# Side-chain edits in a minibinder against a Methanobrevibacter phosphoesterase

Target sequence: MGLISDTHISEKRGKLSNQILESFKGVDLILHAGDISSQTVLDKLNSIAPTIAVEGNNDRARKTLDLNPSEIIEIDGIRILLIHGDKLPSRDFDKYCKFALKENADILISGHSHRPHLERQEDILMINPGSPNRPIKSDASIAILTIDEEKEHKNKLDKVKVEFIKIEK

Starting binder: QSPLERLARELRAMPDDYDQAALLKAIRRLMAAGEPPSPEVIRKLRRLMEKYRRRSRKSFLSLQ

The predicted pose of the binder on its target:
Amino acid sequence: MGLISDTHISEKRGKLSNQILESFKGVDLILHAGDISSQTVLDKLNSIAPTIAVEGNNDRARKTLDLNPSEIIEIDGIRILLIHGDKLPSRDFDKYCKFALKENADILISGHSHRPHLERQEDILMINPGSPNRPIKSDASIAILTIDEEKEHKNKLDKVKVEFIKIEK
Amino acid sequence: QSPLERLARELRAMPDDYDQAALLKAIRRLMAAGEPPSPEVIRKLRRLMEKYRRRSRKSFLSLQ
């Protein structure tokens, strides 16, 4: 599945890079962790694969997108929680982990910081794909999450692989 | 009926689960678009529905 966040593309500013569209061509599902800005971004992503998105803090102020603040997706016995992360202290990953545990999630996908992050605590995998358009102290990025459903694993997260892709300007 | 309407009906017929709401909303957005989705996007949706259906079938069978 394709992971993307914090595109911040309005009708007047920015464009969803062709590299992103090409990188996501093979995925079966796209998850957007919020701060999308325009419906045009969702329309373009939906032309590649089914796209599930959550509301970021900037999207909430605009009120132009009908999005929930969180979404739960369960694929192959893996429970994925998608949030923006604006209501948690930035980079306090212990609190992110506690939130994911409370929600009984195996994977927490978030955005908001505009920085890529990958961390595993207490059988929780926490992922931030970064921002392809407005990175902060990082490369512009997206991520690919792969679940190897054909392998047996003692821990369900052992079948999960995450790859970050640098987006060129 | 369109393939999207059929998929949405099948998804709503599964056991009540908050995890299904996100996929149903995604299907509804595709239905609201001015252009029908490509055959490739329809195939991707069907694969997702099969992965989700297999989980629901396992839970049902394990109770018997």

The target is a Methanobrevibacter phosphoesterase, possibly a single domain of it. Its site combines nonpolar residues (Leu29, Pro50, Ile52, Ile73, Ile75) with acidic ones (Asp28, Asp66, Glu74, Asp76, Glu149). The 64-residue binder meets it mainly through its second and third helices.

All structures and outcomes are computed rather than measured, with binding changes reflecting how a structure predictor rates each interface. Edits are always to the binder, and each design is built from and compared with the reference, the best design so far.

## 1. Tyr52→Arg

Tyr52, in helix 3, only grazes target Glu74. The edit brings a large predicted loss, and the binder can no longer be placed reliably. A charged side chain may be poorly suited to the nearby target residues Leu29, Ile73 and Ile75.

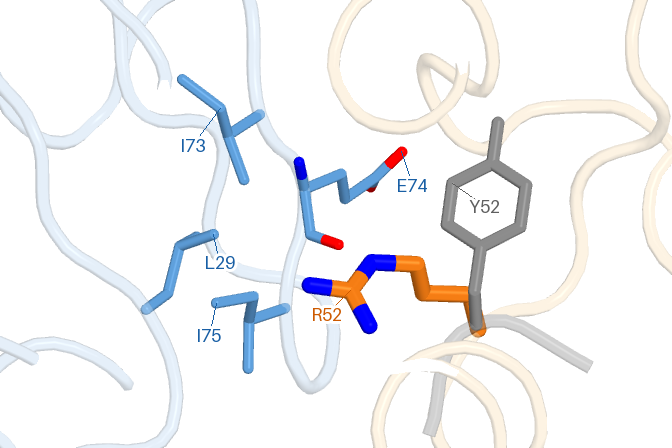
Tyr52→Arg near target Leu29, Ile73, Glu74 and Ile75, with the old side chain gray, the new one orange and target residues blue. Throughout, dashed lines are the polar contacts of just the one model drawn; only those that persist from model to model count as bonds in the text.

## 2. Val41→Thr + Leu48→Val + Lys51→Arg

In helix 3, Val41 skims target residues Asn46 to Pro50, Leu48 rests on target Asp28, Leu29 and Pro50, and Lys51 forms a salt bridge with target Glu149. Predicted affinity holds level, and the reference stays.

Thr41 meets target Pro50 while Val48 leaves it, and Arg51 adds contacts that include a salt bridge to target Asp76. The individual effects could be small or could cancel.

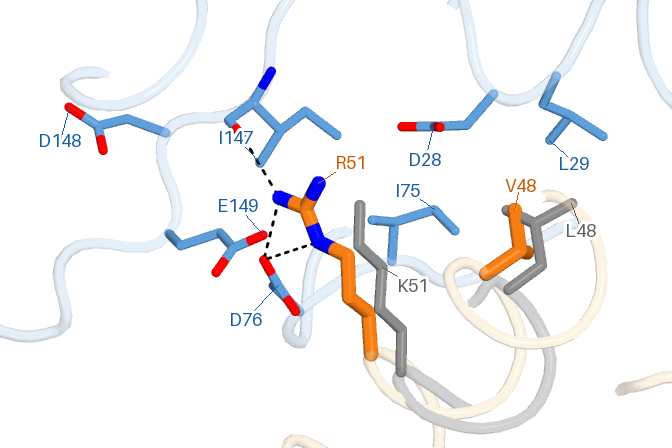
Lys51→Arg and Leu48→Val with target Asp28, Leu29, Asp76 and Glu149.

## 3. Ala26→Tyr + Lys44→Phe

Ala26, in helix 2, lightly touches target Thr51 and Ile52. Lys44, in helix 3, hydrogen-bonds to the target backbone at Lys25, Val27 and Ile48. This design is expected to be a far weaker binder, and its placement is uncertain. Phenylalanine cannot donate those bonds and tyrosine may crowd the interface, so either could be responsible.

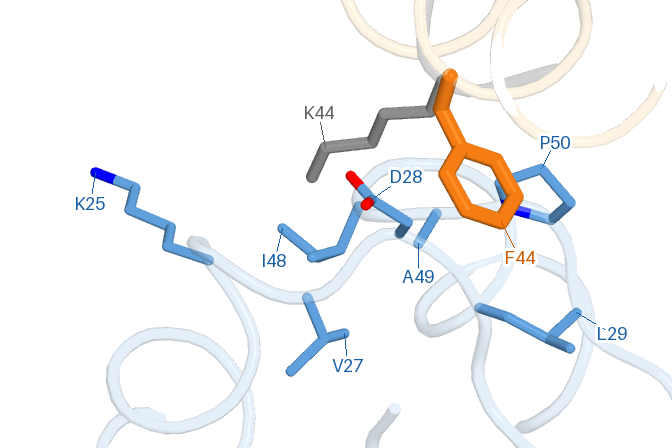
Lys44→Phe, laid onto the reference pose, with target Lys25, Val27 and Ile48.

## 4. Arg55→Lys

Arg55, in the loop after helix 3, brushes target Glu74. Predicted binding is essentially unchanged. Lys55 lies against target Asp76 but also near the like charge of target Lys159, which may offset any benefit.

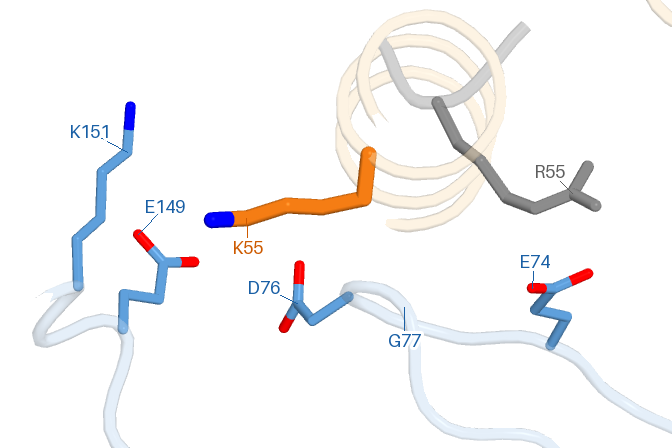
Arg55→Lys with target Glu74, Asp76 and Glu149.

## 5. Lys44→Gln

Besides bonding to the target backbone, Lys44 lies along target Val27, Asp28, Ala49 and Pro50. Predicted affinity falls sharply, leaving no dependable pose. This single edit isolates the position: glutamine, shorter and neutral, probably cannot replace an ammonium group held among backbone carbonyls.

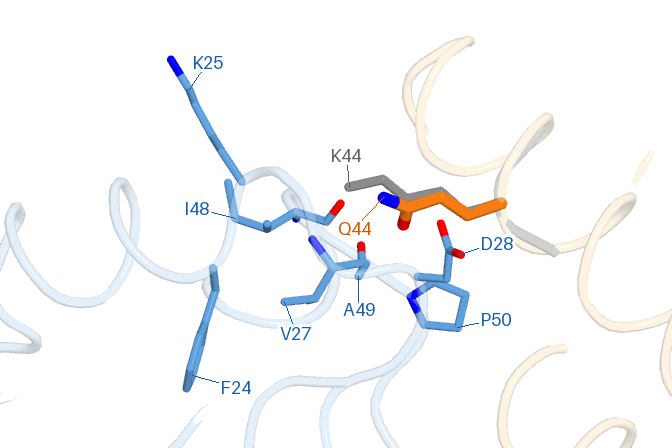
Lys44→Gln, laid onto the reference pose, with target Lys25, Val27, Asp28 and Ile48.

## 6. Asp17→Glu + Lys44→Tyr + Lys51→Gln

Loop residue Asp17 sits near the like charge of target Glu74, Lys44 bonds to the target backbone, and Lys51 pairs with target Glu149. A large predicted loss follows, without a trustworthy complex. Losing Lys44 is probably enough to explain it, although the other edits may contribute.

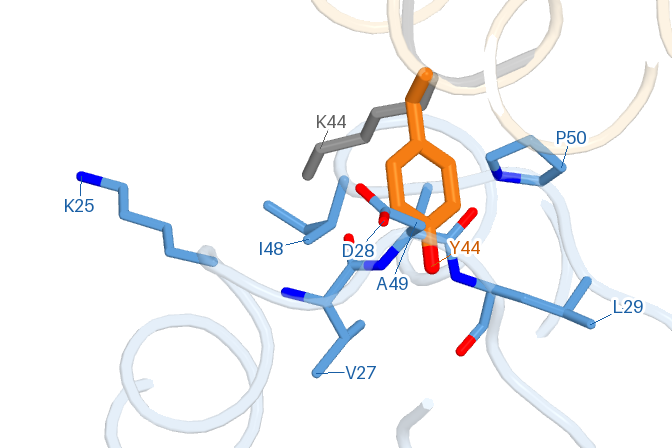
Lys44→Tyr, laid onto the reference pose, with target Lys25, Val27, Ile48 and Pro50.

## 7. Ala22→Asn + Lys25→Leu + Leu48→Arg

In helix 2, Ala22 sits against target Ile52 and Glu71, and Lys25 grazes target Asp66, Asn68 and Glu71. Binder Leu48 covers target Asp28, Leu29 and Pro50. Much weaker binding is expected, and no clear pose emerges. Arginine may fit badly on a largely nonpolar patch, or asparagine may lack room, but no edit is isolated.

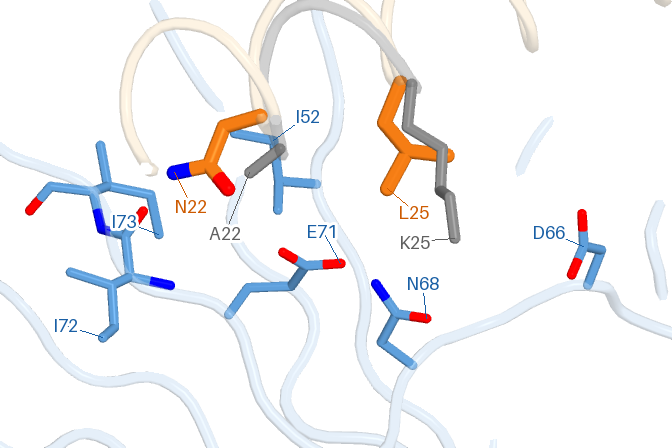
Ala22→Asn and Lys25→Leu, laid onto the reference pose, with target Ile52, Asp66, Asn68 and Glu71.

## 8. Leu48→Val

Leu48, which contacts target Asp28, Leu29 and Pro50, is now edited alone. The result is a large predicted gain, and this design becomes the reference.

Val48 keeps target Asp28 and Leu29, while binder Val41 gains target Ala49 and binder Lys51 gains target Ile75 and Asp76. The shorter nonpolar side chain plausibly lets helix 3 settle closer. In design 2, one or both accompanying edits apparently mask this benefit.

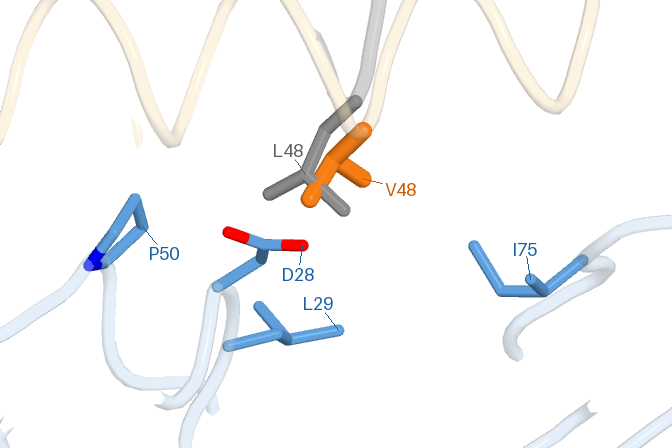
Leu48→Val with target Asp28, Leu29, Pro50 and Ile75.

## 9. Ala22→Leu

Ala22 rests against target Ile52 and Glu71. With leucine, predicted affinity falls. Leu22 also reaches target Ile73, but a salt bridge between binder Arg55 and target Glu74 disappears. Extra bulk here may disturb neighboring contacts.

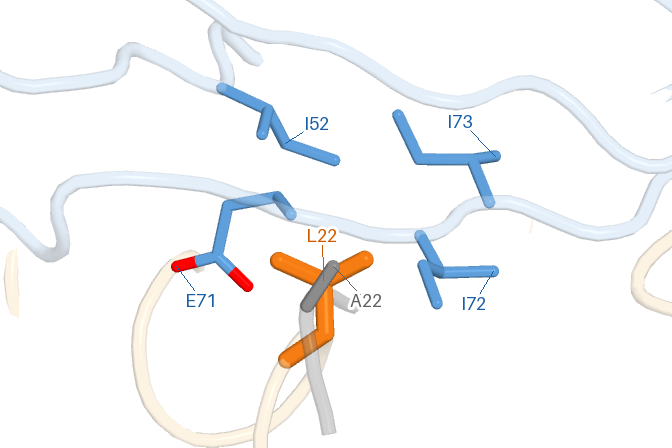
Ala22→Leu with target Ile52, Glu71, Ile72 and Ile73.

## 10. Leu30→Met

Leu30, in helix 2, touches target Asn46. The prediction hardly moves, so the edit is not kept. Met30 extends to target Pro50 and binder Asp19 gains a salt bridge with target Arg79, but these additions seem to count for little.

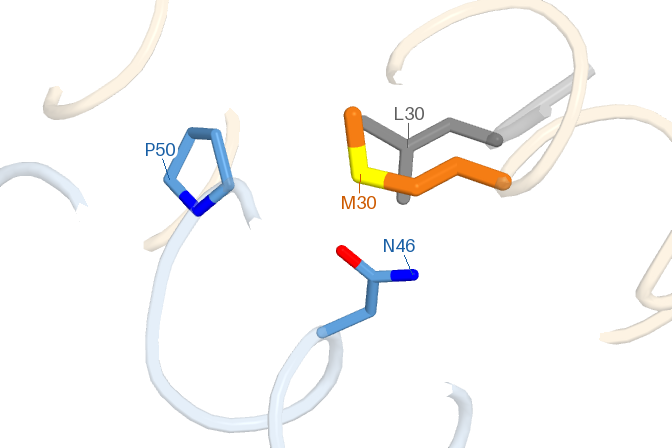
Leu30→Met with target Asn46 and Pro50.

## 11. Lys25→Glu

In the reference, binder Lys25 hydrogen-bonds to target Asn68. Reversing the charge leaves expected binding about the same. Glu25 loses the bond and only brushes target Asp66, suggesting that this position contributes little in this pose.

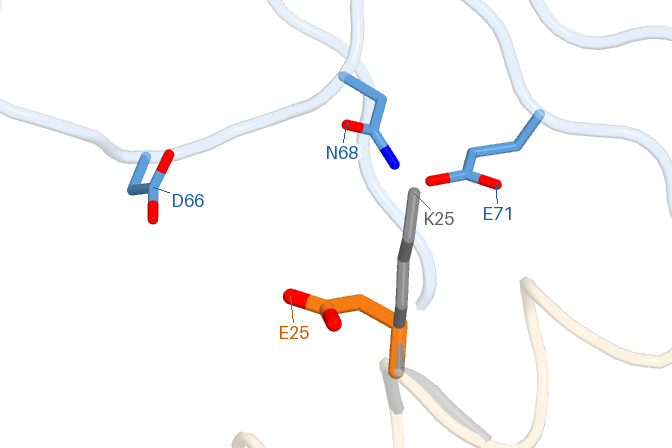
Lys25→Glu with target Asp66, Asn68 and Glu71.

## 12. Leu30→Met + Arg54→Leu

Leu30 contacts target Asn46, and loop residue Arg54 forms salt bridges with target Asp76 and Glu149. The design is expected to be a stronger binder, and both edits join Val48 in the reference.

The pose shifts. Met30 adds target Pro50, and Leu54 lies on target Ile52 and Ile73. Binder Tyr52 gains target Met1 and Leu29, and binder Arg55 makes a backbone hydrogen bond with target Ile72, while binder Val41 and Lys51 lose some packing. Since Met30 alone is neutral, Leu54 probably drives the gain, perhaps with its help, by trading salt bridges for nonpolar burial.

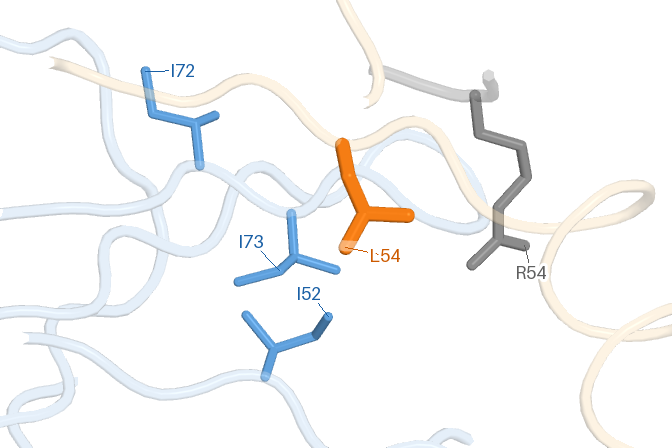
Arg54→Leu, with the old binder laid onto the new pose, beside target Ile52, Ile72 and Ile73.

## 13. Tyr52→Leu

Tyr52 now contacts target Met1, Leu29, Ile73 and Ile75. Predicted affinity is little changed, and the reference stands.

Leu52 keeps only target Ile73, and the pose shifts again. Binder Leu54 leaves target Ile52, among other losses, while binder Lys25, Val41 and Lys51 recover contacts, which may compensate. Taken with design 1, this suggests that nonpolar character matters more here than an aromatic ring.

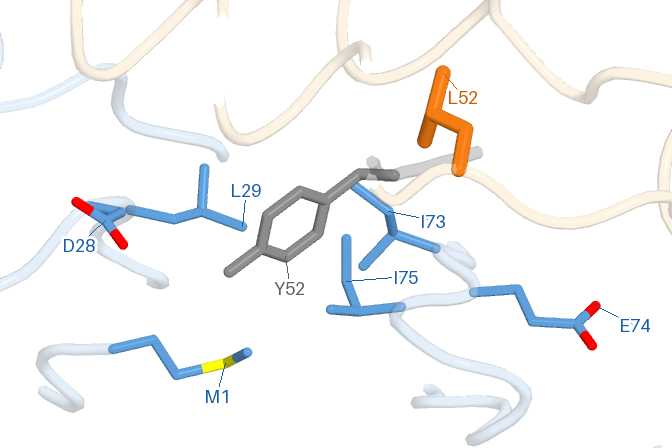
Tyr52→Leu with target Met1, Leu29, Ile73 and Ile75.

## 14. Lys44→Leu + Phe60→Ile + Gln64→Arg

Lys44 still bonds to the target backbone. In the binder's tail, Phe60 touches target Pro69 and Ile83, and Gln64 makes a backbone hydrogen bond to target Lys102. The predicted loss is large, and the binder has no reliable placement. Leucine's inability to replace the lysine's hydrogen bonds is the likeliest cause, though the tail edits are not tested separately.

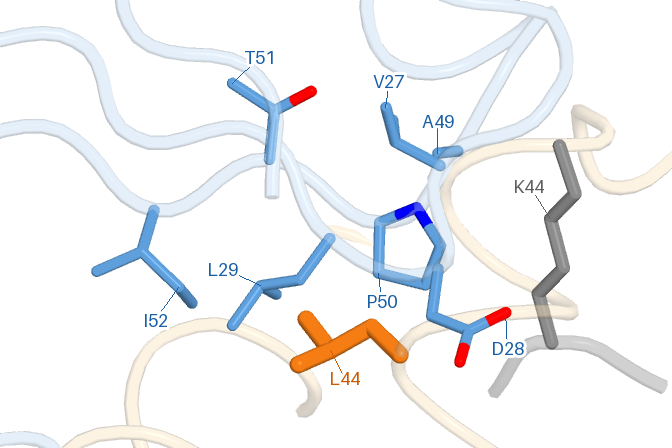
Lys44→Leu, laid onto the reference pose, with target Val27, Asp28, Ala49 and Pro50.

## 15. Tyr18→Arg

Tyr18, in helix 2, has no persistent contact with the target. Neither a gain nor a loss is predicted. Arg18 likewise finds no partner. Binder Arg57 and Gln64 lose their respective contacts with target Ser70 and Lys102, which therefore appear dispensable.

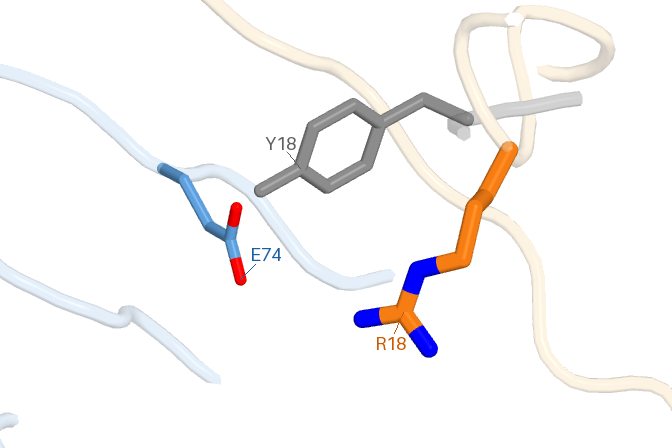
Tyr18→Arg with target Glu74.

## 16. Leu45→Ile + Tyr52→Leu + Leu54→Arg

Leu45, in helix 3, rests on target Pro50. Tyr52 covers target Met1, Leu29, Ile73 and Ile75, and Leu54 touches target Ile52 and Ile73. Predicted affinity rises, and all three edits enter the reference.

In a shifted pose, Ile45 keeps target Pro50, Leu52 keeps target Ile73, and Arg54 again pairs with target Glu149. Binder Lys51 regains target Asp76. No edit can take sole credit. Leu52, neutral alone, may favor a pose that suits arginine at position 54, whereas leucine suits the pose of design 12.

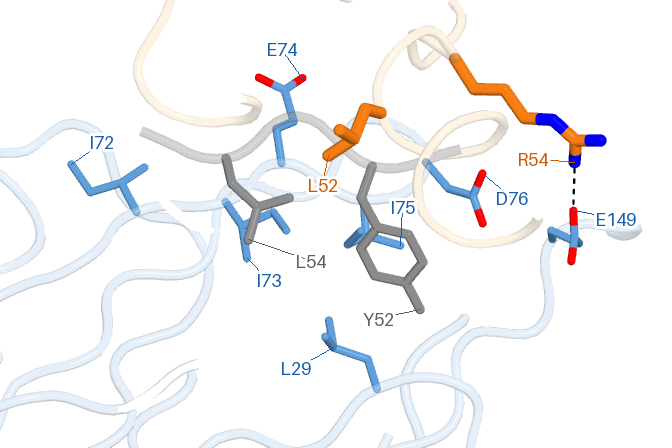
Tyr52→Leu and Leu54→Arg with target Leu29, Ile73, Asp76 and Glu149.

## The best design

Design 16 ranks highest and is expected to be a far stronger binder than the start. Its net edits are Leu30→Met + Leu45→Ile + Leu48→Val + Tyr52→Leu, and its interface is predicted with confidence.

Final binder: QSPLERLARELRAMPDDYDQAALLKAIRRMMAAGEPPSPEVIRKIRRVMEKLRRRSRKSFLSLQ

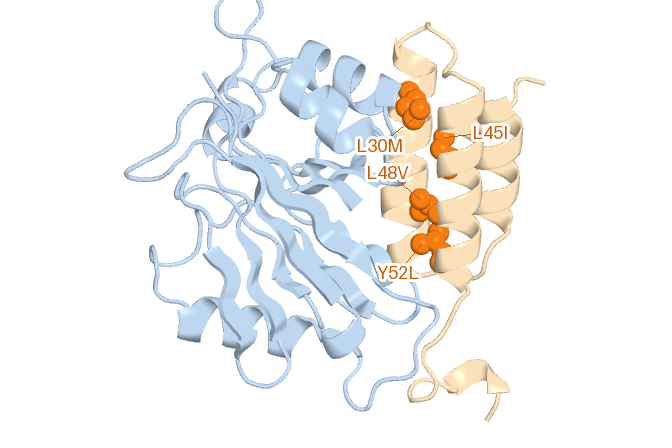
The final complex, with the target pale blue, the binder pale orange and side chains that differ from the start as orange spheres.

## What the target wants from a binder

The predictions favor lysine at binder position 44, bonded to the target backbone at Lys25, Val27 and Ile48. Around it on helix 3, they favor nonpolar side chains: most clearly valine at 48 against target Asp28 and Leu29, with isoleucine or leucine at 45 on target Pro50 and leucine or tyrosine at 52 by target Ile73.

Basic residues complete this face, with binder Arg47 pairing with target Asp28 and binder Lys51 with target Glu149. Position 54 takes arginine or leucine, apparently depending on the pose. On helix 2, the predictions favor a small residue at 22 and accept leucine or methionine at 30.

They disfavor replacing Lys44, enlarging Ala22, and placing arginine at 52 or, less certainly, at 48. Added contacts alone do not ensure a predicted gain, and the largest single improvement comes from shortening a side chain.